# Nanobody substitutions against Haloferax volcanii 6-phosphogluconate dehydrogenase

The target is the NAD(+)-dependent, decarboxylating 6-phosphogluconate dehydrogenase (gndA) of Haloferax volcanii.

Target sequence: MQLGVIGLGRMGRIVVDRVLDAGHEVVAFDLSAEAVAAAADAGAEPADSVADLVDRLGDDKRIWLMVPAGDAVDATLDDLDPHLDGDDVVVDGGNSHFEESVRRAEACSAAYLDCGTSGGPAGAELGFSLMVGGPQWAYDELTPVFDAVATGPDGHGHMGDSGSGHYVKMVHNGVEYALMQAYGEGFELLAEGRYDLDLESVAKTWNNGAVIRSWLLELCEEAFREEGSDLGDVDDHVAGGSTGTWTVQEALEQEVPVPLIYQSLAERFGSRADDRFSRRLANRLRYGFGRHEVARKDD

Starting nanobody (VHH), numbered sequentially along the chain: QVQLVETGGGLVQPGGSLRLSCTASGFTFSKYAMNWVRQAPGKGLEWLSLISWSGGNTYYADSVKGRFTISRDNAKNTLYLQMNSLQPDDTAVYFCARLTMKENPYSSYTTQTFDVWGQGTQVTVSS

The two are predicted to dock like this:
């Protein structure tokens, strides 16, 4: 089938390349002329604007968006909407908040599929896990595209109504935060504990038959192999957290307890602070209550 | 050397019009999306408009939509902003900026940022 792809960053190019490898046709556009030229070199038909992309597509347009979340999605949809009708399908493959995806589905002239995409850059070789929300008929129409982009036949699924795809992906990322924190704490205990351990060997051993095996643990093994068991000069500042924050906010709204996800998010926030007011006050209170010597800054 | 130079600013009465130009040198202008950004006295930067590398797509902030028109001439390496129905709160220094994509080495995310800026041109709307 013929697919339009708008947004040709790292993830968008993976979509293009996999769809082309499956024998489909791609019309590609991006705000970067270099990105468009690279997609064309891979076999995509280049477009020089959103309108040009739409003109190159036939009736019953199928368009995949891989643009940054937020205003870029709305701006792209505003460009597309005058050219779309109810027989067309738009897939939002980005990391939008699920409530924005519900709003966009209601406003869009085409059928709108919110597609949570997991696998990162490894999706080029392995394919993605795709969590799709929206109309069943639109999901069914795009099955040949999802088959091409996903890791395999079970690597994609229709989650439910509009917003459910990005919702399920959001929760997946919340669980990922908790798992990363748990692995981090376990390996820190091993690293600072009573034994002199080769953490690459530990991670390898755990990932070959232990109950806690995972792709995240494979990445732990790789990290220790590349950086050493002390992680070399890897910094302890942990950036990001938007999808974890969204997960906690939703859990609060639904009154569903998610203490491990919440705590993992709090650890990320704490990693960004060098000088904690709360700890300075606690330290000062030890003097005021117990007459303990107070450490002063620059001591 | 990569350079952007804005011209066409000046004093105009309320309701008036101005056309700003931005001349690019030192890079392949036709490969980049371009922006206009302004800074009013004592305020932060306000994004106004973006135009795709071919000129085929344009986007506007709500504050200027319908009054301002972005355009480009790739043969002349020049970006334009046509400003109509100017009001006193349009008084600002106006900058052109080149869009680039910044990749996070630790994730798949790509963000948009402005890597080259002009020195700016003053627009004053006053009776």
């Amino acid at each position: 089938m013929q697919l339009g792809v708008i947004g040709l960053g790292r993830m968008g190019r993976i979509v293009v390349d996999r769809v082309l490898d499956a024998g489909h046709e791609v019309v590609a556009f991006d705000l970067s002329a270099e990105a468009v030229a690279a997609a064309a070199d891979a076999g995509a038909e280049p477009a020089d604007s959103v309108a040009d992309l739409v003109d190159r597509l036939g009736d019953d347009k199928r368009i995949w968006l891989m643009v940054p979340a937020g205003d870029a999605v709305d701006a792209t949809l505003d460009d597309l909407d005058p050219h779309l009708d109810g027989d067309d399908v738009v897939v939002d493959g980005g990391n939008s908040h699920f409530e924005e995806s519900v709003r966009r589905a209601e406003a869009c002239s085409a059928a709108y599929l919110d597609c949570g995409t997991s696998g990162g850059p490894a999706g080029a070789e392995l394919g993605f896990s795709l969590m799709v929300g929206g109309p069943q008929w639109a999901y069914d129409e795009l099955t040949p595209v999802f088959d091409a982009v996903a890791t395999g036949p079970d690597g994609h699924g229709h989650m439910g109504d509009s917003g459910s795809g990005h919702y399920v992906k959001m929760v997946h990322n919340g669980v990922e935060y908790a798992l990363m924190q748990a692995y981090g704490e376990g390996f820190e205990l091993l690293a600072e504990g009573r034994y002199d351990l080769d953490l690459e060997s530990v991670a390898k051993t755990w990932n070959n038959g232990a109950v806690i095996r995972s792709w995240l643990l494979e990445l732990c093994e790789e990290a220790f192999r590349e950086e050493g068991s002390d992680l070399g000069d890897v910094d302890d500042h942990v950036a990001g957290g938007s999808t974890g924050t969204w997960t906690v906010q939703e859990a609060l709204e639904q009154e569903v307890p998610v203490p491990l996800i919440y705590q993992s998010l709090a650890e990320r926030f704490g990693s960004r602070a060098d000088d904690r007011f709360s700890r300075r006050l606690a330290n000062r209170l030890r003097y005021g209550f117990g007459r303990h010597e107070v450490a002063r800054k620059d001591d | 050397q990569v350079q952007l130079v804005e011209t066409g600013g000046g004093l105009v009465q309320p309701g008036g019009s101005l056309r700003l130009s931005c001349t690019a040198s030192g890079f392949t202008f036709s490969k980049y999306a371009m922006n206009w950004v302004r800074q009013a006295p004592g305020k932060g930067l306000e994004w106004l408009s973006l135009i795709s590398w071919s000129g085929g797509n344009t986007y506007y902030a709500d504050s200027v939509k319908g009054r301002f028109t972005i355009s480009r001439d790739n043969a002349k390496n020049t970006l334009y902003l046509q400003m109509n129905s100017l009001q006193p709160d349009d008084t600002a220094v106006y900058f052109c900026a080149r869009l680039t994509m910044k990749e996070n080495p630790y994730s798949s995310y790509t963000t948009q940022t402005f890597d080259v800026w002009g020195q700016g041109t003053q627009v004053t709307v006053s009776s």

None of these binders has been made or assayed, so all structures and outcomes are predictions.

Round 1. Ser107→Gln, in the binder's CDR3, leaves predicted binding unchanged. The serine only grazes target Arg10, and the glutamine is just as marginal at target Gly240. Binder Tyr59 loses its hydrogen bond and packing with target Asp79, and binder Ser108 leaves target Met11, at no evident cost. The starting design remains the current lead.

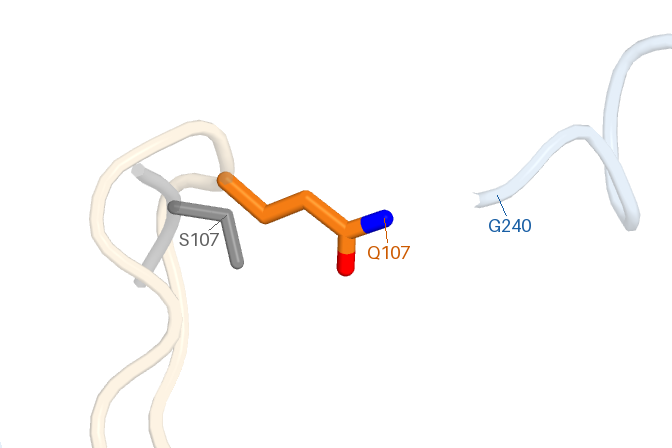
Ser107→Gln near target Gly240, with the old side chain in gray, the new one in orange and the target in blue. These views use one predicted model apiece and draw its polar contacts as dashes; the text counts only contacts that most of the models share.

Round 2. Ser107→Val is predicted to be severely damaging and is dropped. The variant has no reliable modelled placement, so contacts cannot explain the result. Valine lacks the polar group that serine and glutamine both carry, which may matter here.

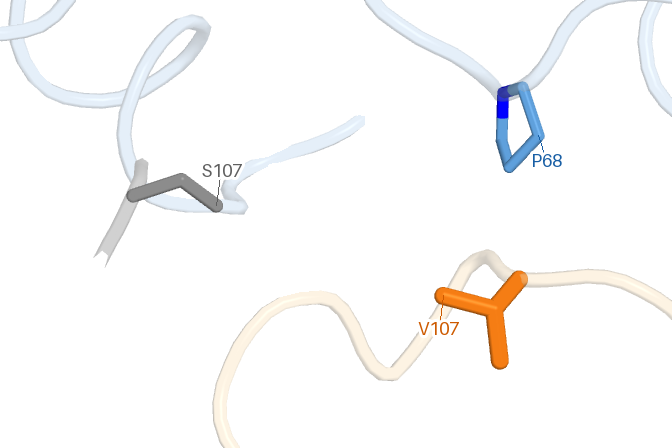
Ser107→Val with target Pro68, the previous binder overlaid on the new pose.

Round 3. Ser107→Thr ranks higher and becomes the current lead. The threonine only brushes target Met11 and Gly120, but target Arg10 gains a backbone hydrogen bond from binder Glu103 and packing from binder Ser108. Threonine is branched like valine yet keeps a hydroxyl, suggesting that branching helps shape this loop only if the side chain stays polar.

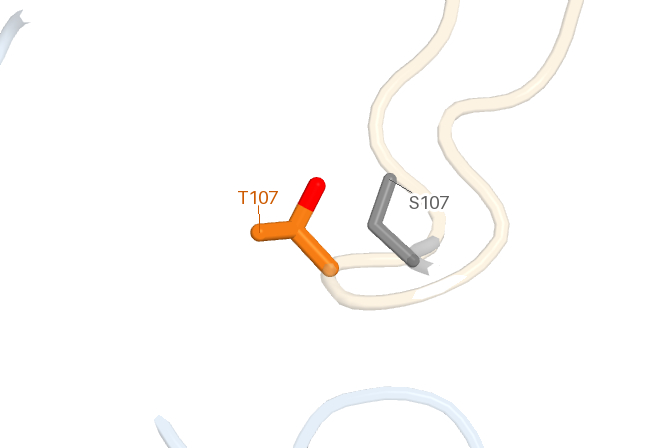
Ser107→Thr, with no target residue near enough to be drawn.

Round 4. Lys31→Ile, in CDR1, is predicted to be tolerated, and the current lead stands. Both residues rest against target Ala33, though only lysine shows a backbone-to-backbone hydrogen bond with it. Changes elsewhere may offset each other: target Leu31, for example, gains contact with binder Met101 and loses it with binder Leu50.

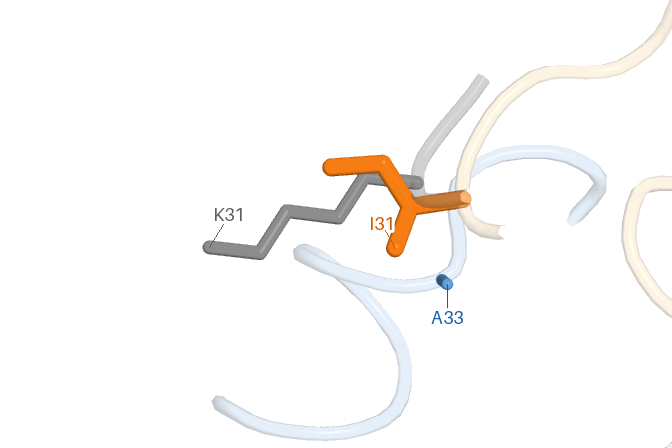
Lys31→Ile beside target Ala33.

Round 5. With Ser108→Gly, in CDR3, predicted binding is greatly improved, and the substitution is carried forward. Serine lies against target Arg10, Met11 and Pro121, which glycine scarcely reaches. The neighbouring binder Tyr109, however, gains packing with target Met66 and a hydrogen bond to the backbone of target Gly93, while binder Glu103 loses its bond to the target Arg10 backbone. Glycine's backbone freedom plausibly lets the tyrosine seat more closely.

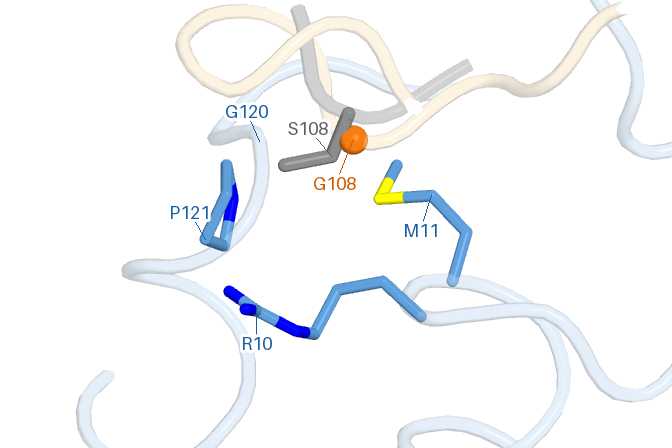
Ser108→Gly among target Arg10, Met11, Gly120 and Pro121.

Round 6. The CDR3 pair Met101→Asp/Thr110→Val has a neutral predicted effect and is not kept. Methionine skims target Leu31 and Pro68, whereas aspartate brings a negative charge close to target Asp30. Valine packs against target Pro68, which threonine only grazes. Charge repulsion may cancel a nonpolar gain, but neither substitution is tried alone.

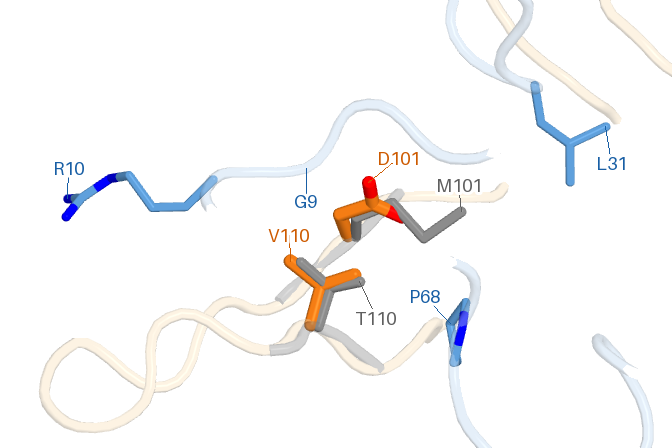
Met101→Asp/Thr110→Val with target Gly9, Arg10, Leu31 and Pro68.

Round 7. For Met101→Trp/Gly108→Met, predicted affinity is much lower, so the current lead stays. Both positions gain contact, tryptophan along target Asp30, Leu31 and Ser32, and methionine with target Arg10, Met11, Gly120 and Pro121. Binder Tyr109, though, gives up target Met66, Gly93 and Gly94 and hydrogen-bonds to target Lys169 instead. That shift may outweigh the added packing, but it cannot be assigned to either substitution.

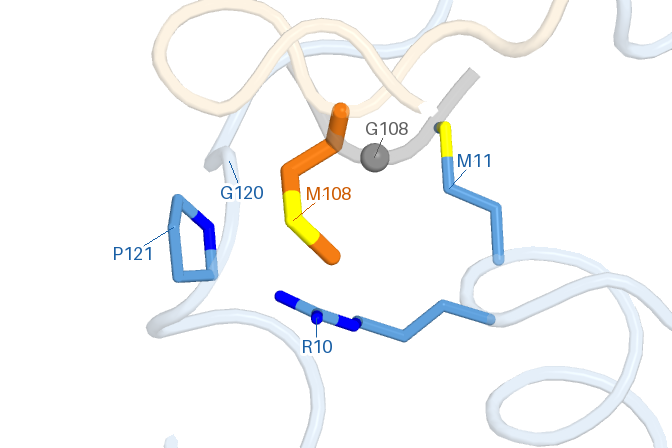
Gly108→Met among target Arg10, Met11, Gly120 and Pro121.

Round 8. Trp53→Tyr/Glu103→Tyr, spanning CDR2 and CDR3, ranks far lower and is discarded. In the current lead, the tryptophan hydrogen-bonds to the backbone of target Asp30 and covers target Leu31, Ser32, Ala33 and Asp48, while the glutamate forms a salt bridge with target Arg10. The variant cannot be placed on the target with confidence. Losing the broad indole ring, the charge pair or both could be responsible.

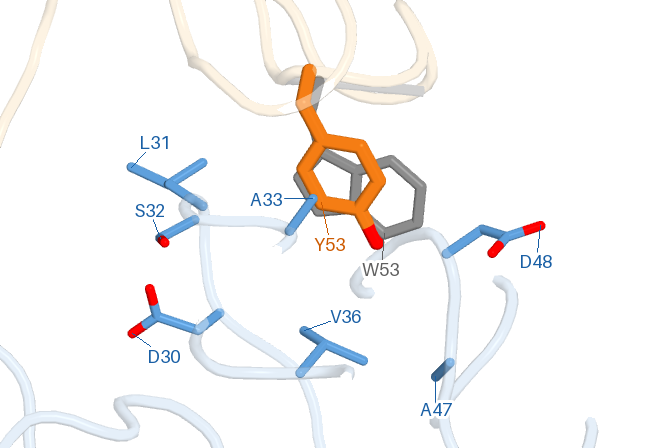
Trp53→Tyr with target Asp30, Leu31, Ser32, Ala33, Val36, Ala47 and Asp48.

Round 9. Met101→Phe/Gln112→Tyr, both in CDR3, is predicted to be advantageous and gives the new current lead. The old side chains make only glancing contact around target Leu31 and Pro68. Phenylalanine now lies against target Leu31 and Ser32, and tyrosine against target Leu31, Pro68 and Ala72. Aromatic rings seem to suit this largely nonpolar patch, although the share due to each is unknown.

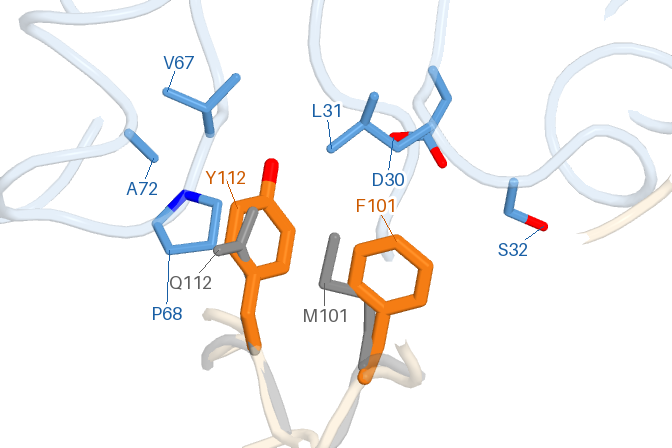
Met101→Phe/Gln112→Tyr with target Asp30, Leu31, Ser32, Val67, Pro68 and Ala72.

Round 10. The predicted effect of Thr110→Lys is negative, and threonine stays. Lysine firms up faint contacts with target Gly9 and Pro68 and forms a salt bridge with target Asp30. However, binder Lys31 loses its backbone bond with target Ala33, binder Phe101 comes off target Leu31, and binder Glu103 trades packing on target Arg10 for a backbone hydrogen bond. These disturbances may cost more than the charge pair returns.

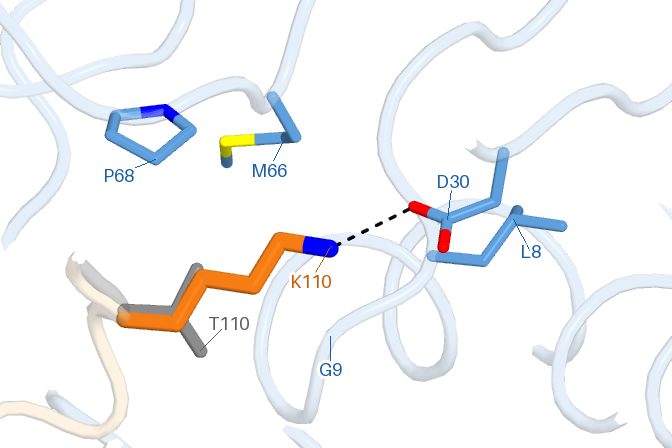
Thr110→Lys with target Leu8, Gly9, Asp30, Met66 and Pro68.

Round 11. Thr110→Arg gives higher predicted affinity and is carried forward. Like lysine, arginine reaches further than threonine, resting on target Gly9 and forming a salt bridge with target Asp30, but here the other contacts survive. Charge alone therefore does not explain the gain. Arginine's longer reach and flat guanidinium group may let it meet the aspartate without moving its neighbours.

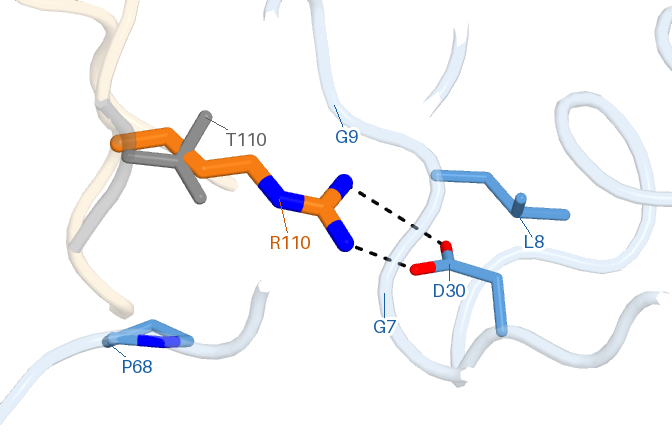
Thr110→Arg with target Gly7, Leu8, Gly9, Asp30 and Pro68.

Round 12. After Leu99→Asn, in CDR3, predicted binding is essentially unchanged, and leucine is retained. Leucine touches target Leu31, whereas asparagine finds no stable partner. Among several shifts elsewhere, binder Lys31 gains a salt bridge with target Glu34, and binder Trp53 exchanges target Phe29 for Val36. Either the leucine contributes little or the new contacts compensate.

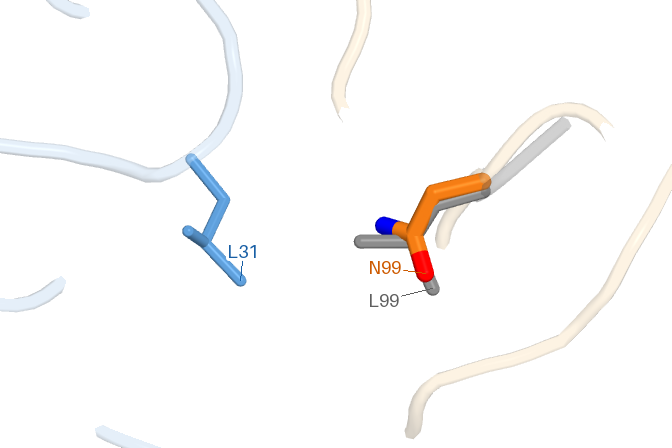
Leu99→Asn beside target Leu31.

Round 13. Thr111→Trp, also in CDR3, ranks about level with the current lead and is not adopted. Despite its size, tryptophan only grazes target Pro68, as threonine does, suggesting a position at the edge of the interface. Binder Tyr106 gains a hydrogen bond to target Glu176, while binder Phe101 loses its packing with target Leu31 and Ser32.

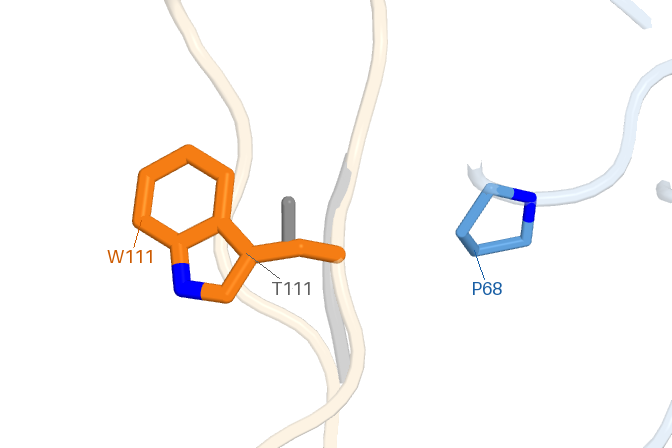
Thr111→Trp near target Pro68.

Round 14. Gly108→Phe/Arg110→Tyr is predicted to be tolerated, leaving the current lead in place. Phenylalanine packs against target Met11, Gly120 and Pro121, where glycine makes little contact. Tyrosine replaces the salt bridge to target Asp30 with a hydrogen bond and lies against target Gly7, Gly9 and Pro68. Binder Tyr106 and Tyr109 gain contacts, while binder Lys31 and Glu103 lose some. Position 108 can thus hold a large residue in this pairing, perhaps because binder Tyr109 stays beside target Gly93, unlike in round 7.

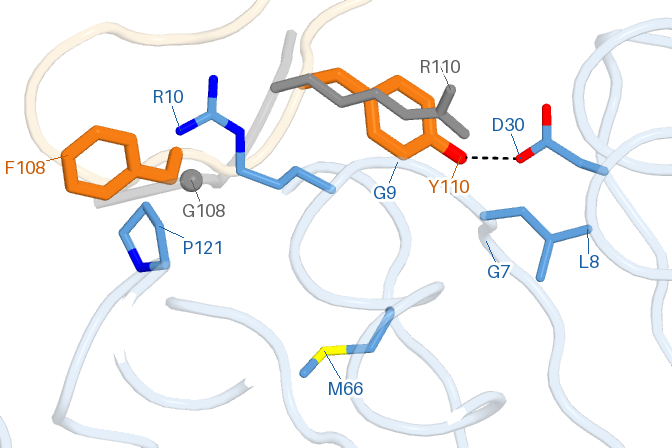
Gly108→Phe/Arg110→Tyr with target Gly7, Leu8, Gly9, Arg10, Asp30, Met66 and Pro121.

The best design overall comes from round 11 and carries Met101→Phe/Ser107→Thr/Ser108→Gly/Thr110→Arg/Gln112→Tyr. It ranks far higher than the start, and its interface is predicted with confidence.

Final sequence: QVQLVETGGGLVQPGGSLRLSCTASGFTFSKYAMNWVRQAPGKGLEWLSLISWSGGNTYYADSVKGRFTISRDNAKNTLYLQMNSLQPDDTAVYFCARLTFKENPYTGYRTYTFDVWGQGTQVTVSS

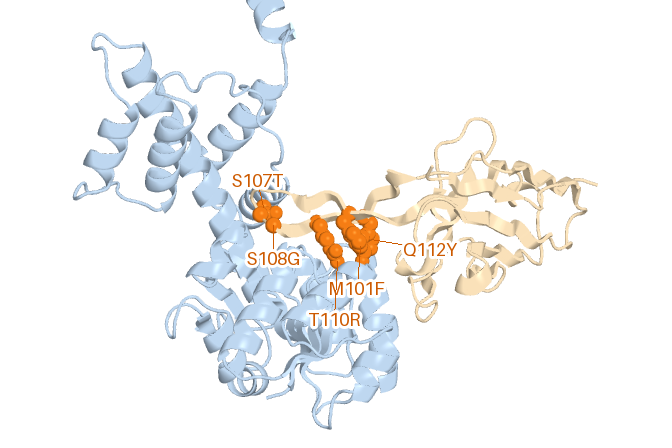
The final complex, with the target in pale blue, the binder in pale orange and the side chains that differ from the start as orange spheres.

Against this target, the predictions favor a binder that surrounds target Leu31 with nonpolar and aromatic side chains: Leu50, Trp53, Phe101, Tyr112 and the more dispensable Leu99. CDR2 also supplies hydrogen bonds, from Ser54 to the backbone of target Asp48 and from Asn57 and Tyr59 to target Asp79, though these positions are never varied. In CDR3, the favored residues are threonine at 107, glycine at 108, a Tyr109 seated against target Met66 and Gly93, and arginine at 110 facing target Asp30. Phenylalanine at 108 together with tyrosine at 110 does about as well.

The predictions disfavor valine at binder position 107, lysine at 110, and the pairs Met101→Trp/Gly108→Met and Trp53→Tyr/Glu103→Tyr. They reward added bulk or charge when the existing contacts stay intact.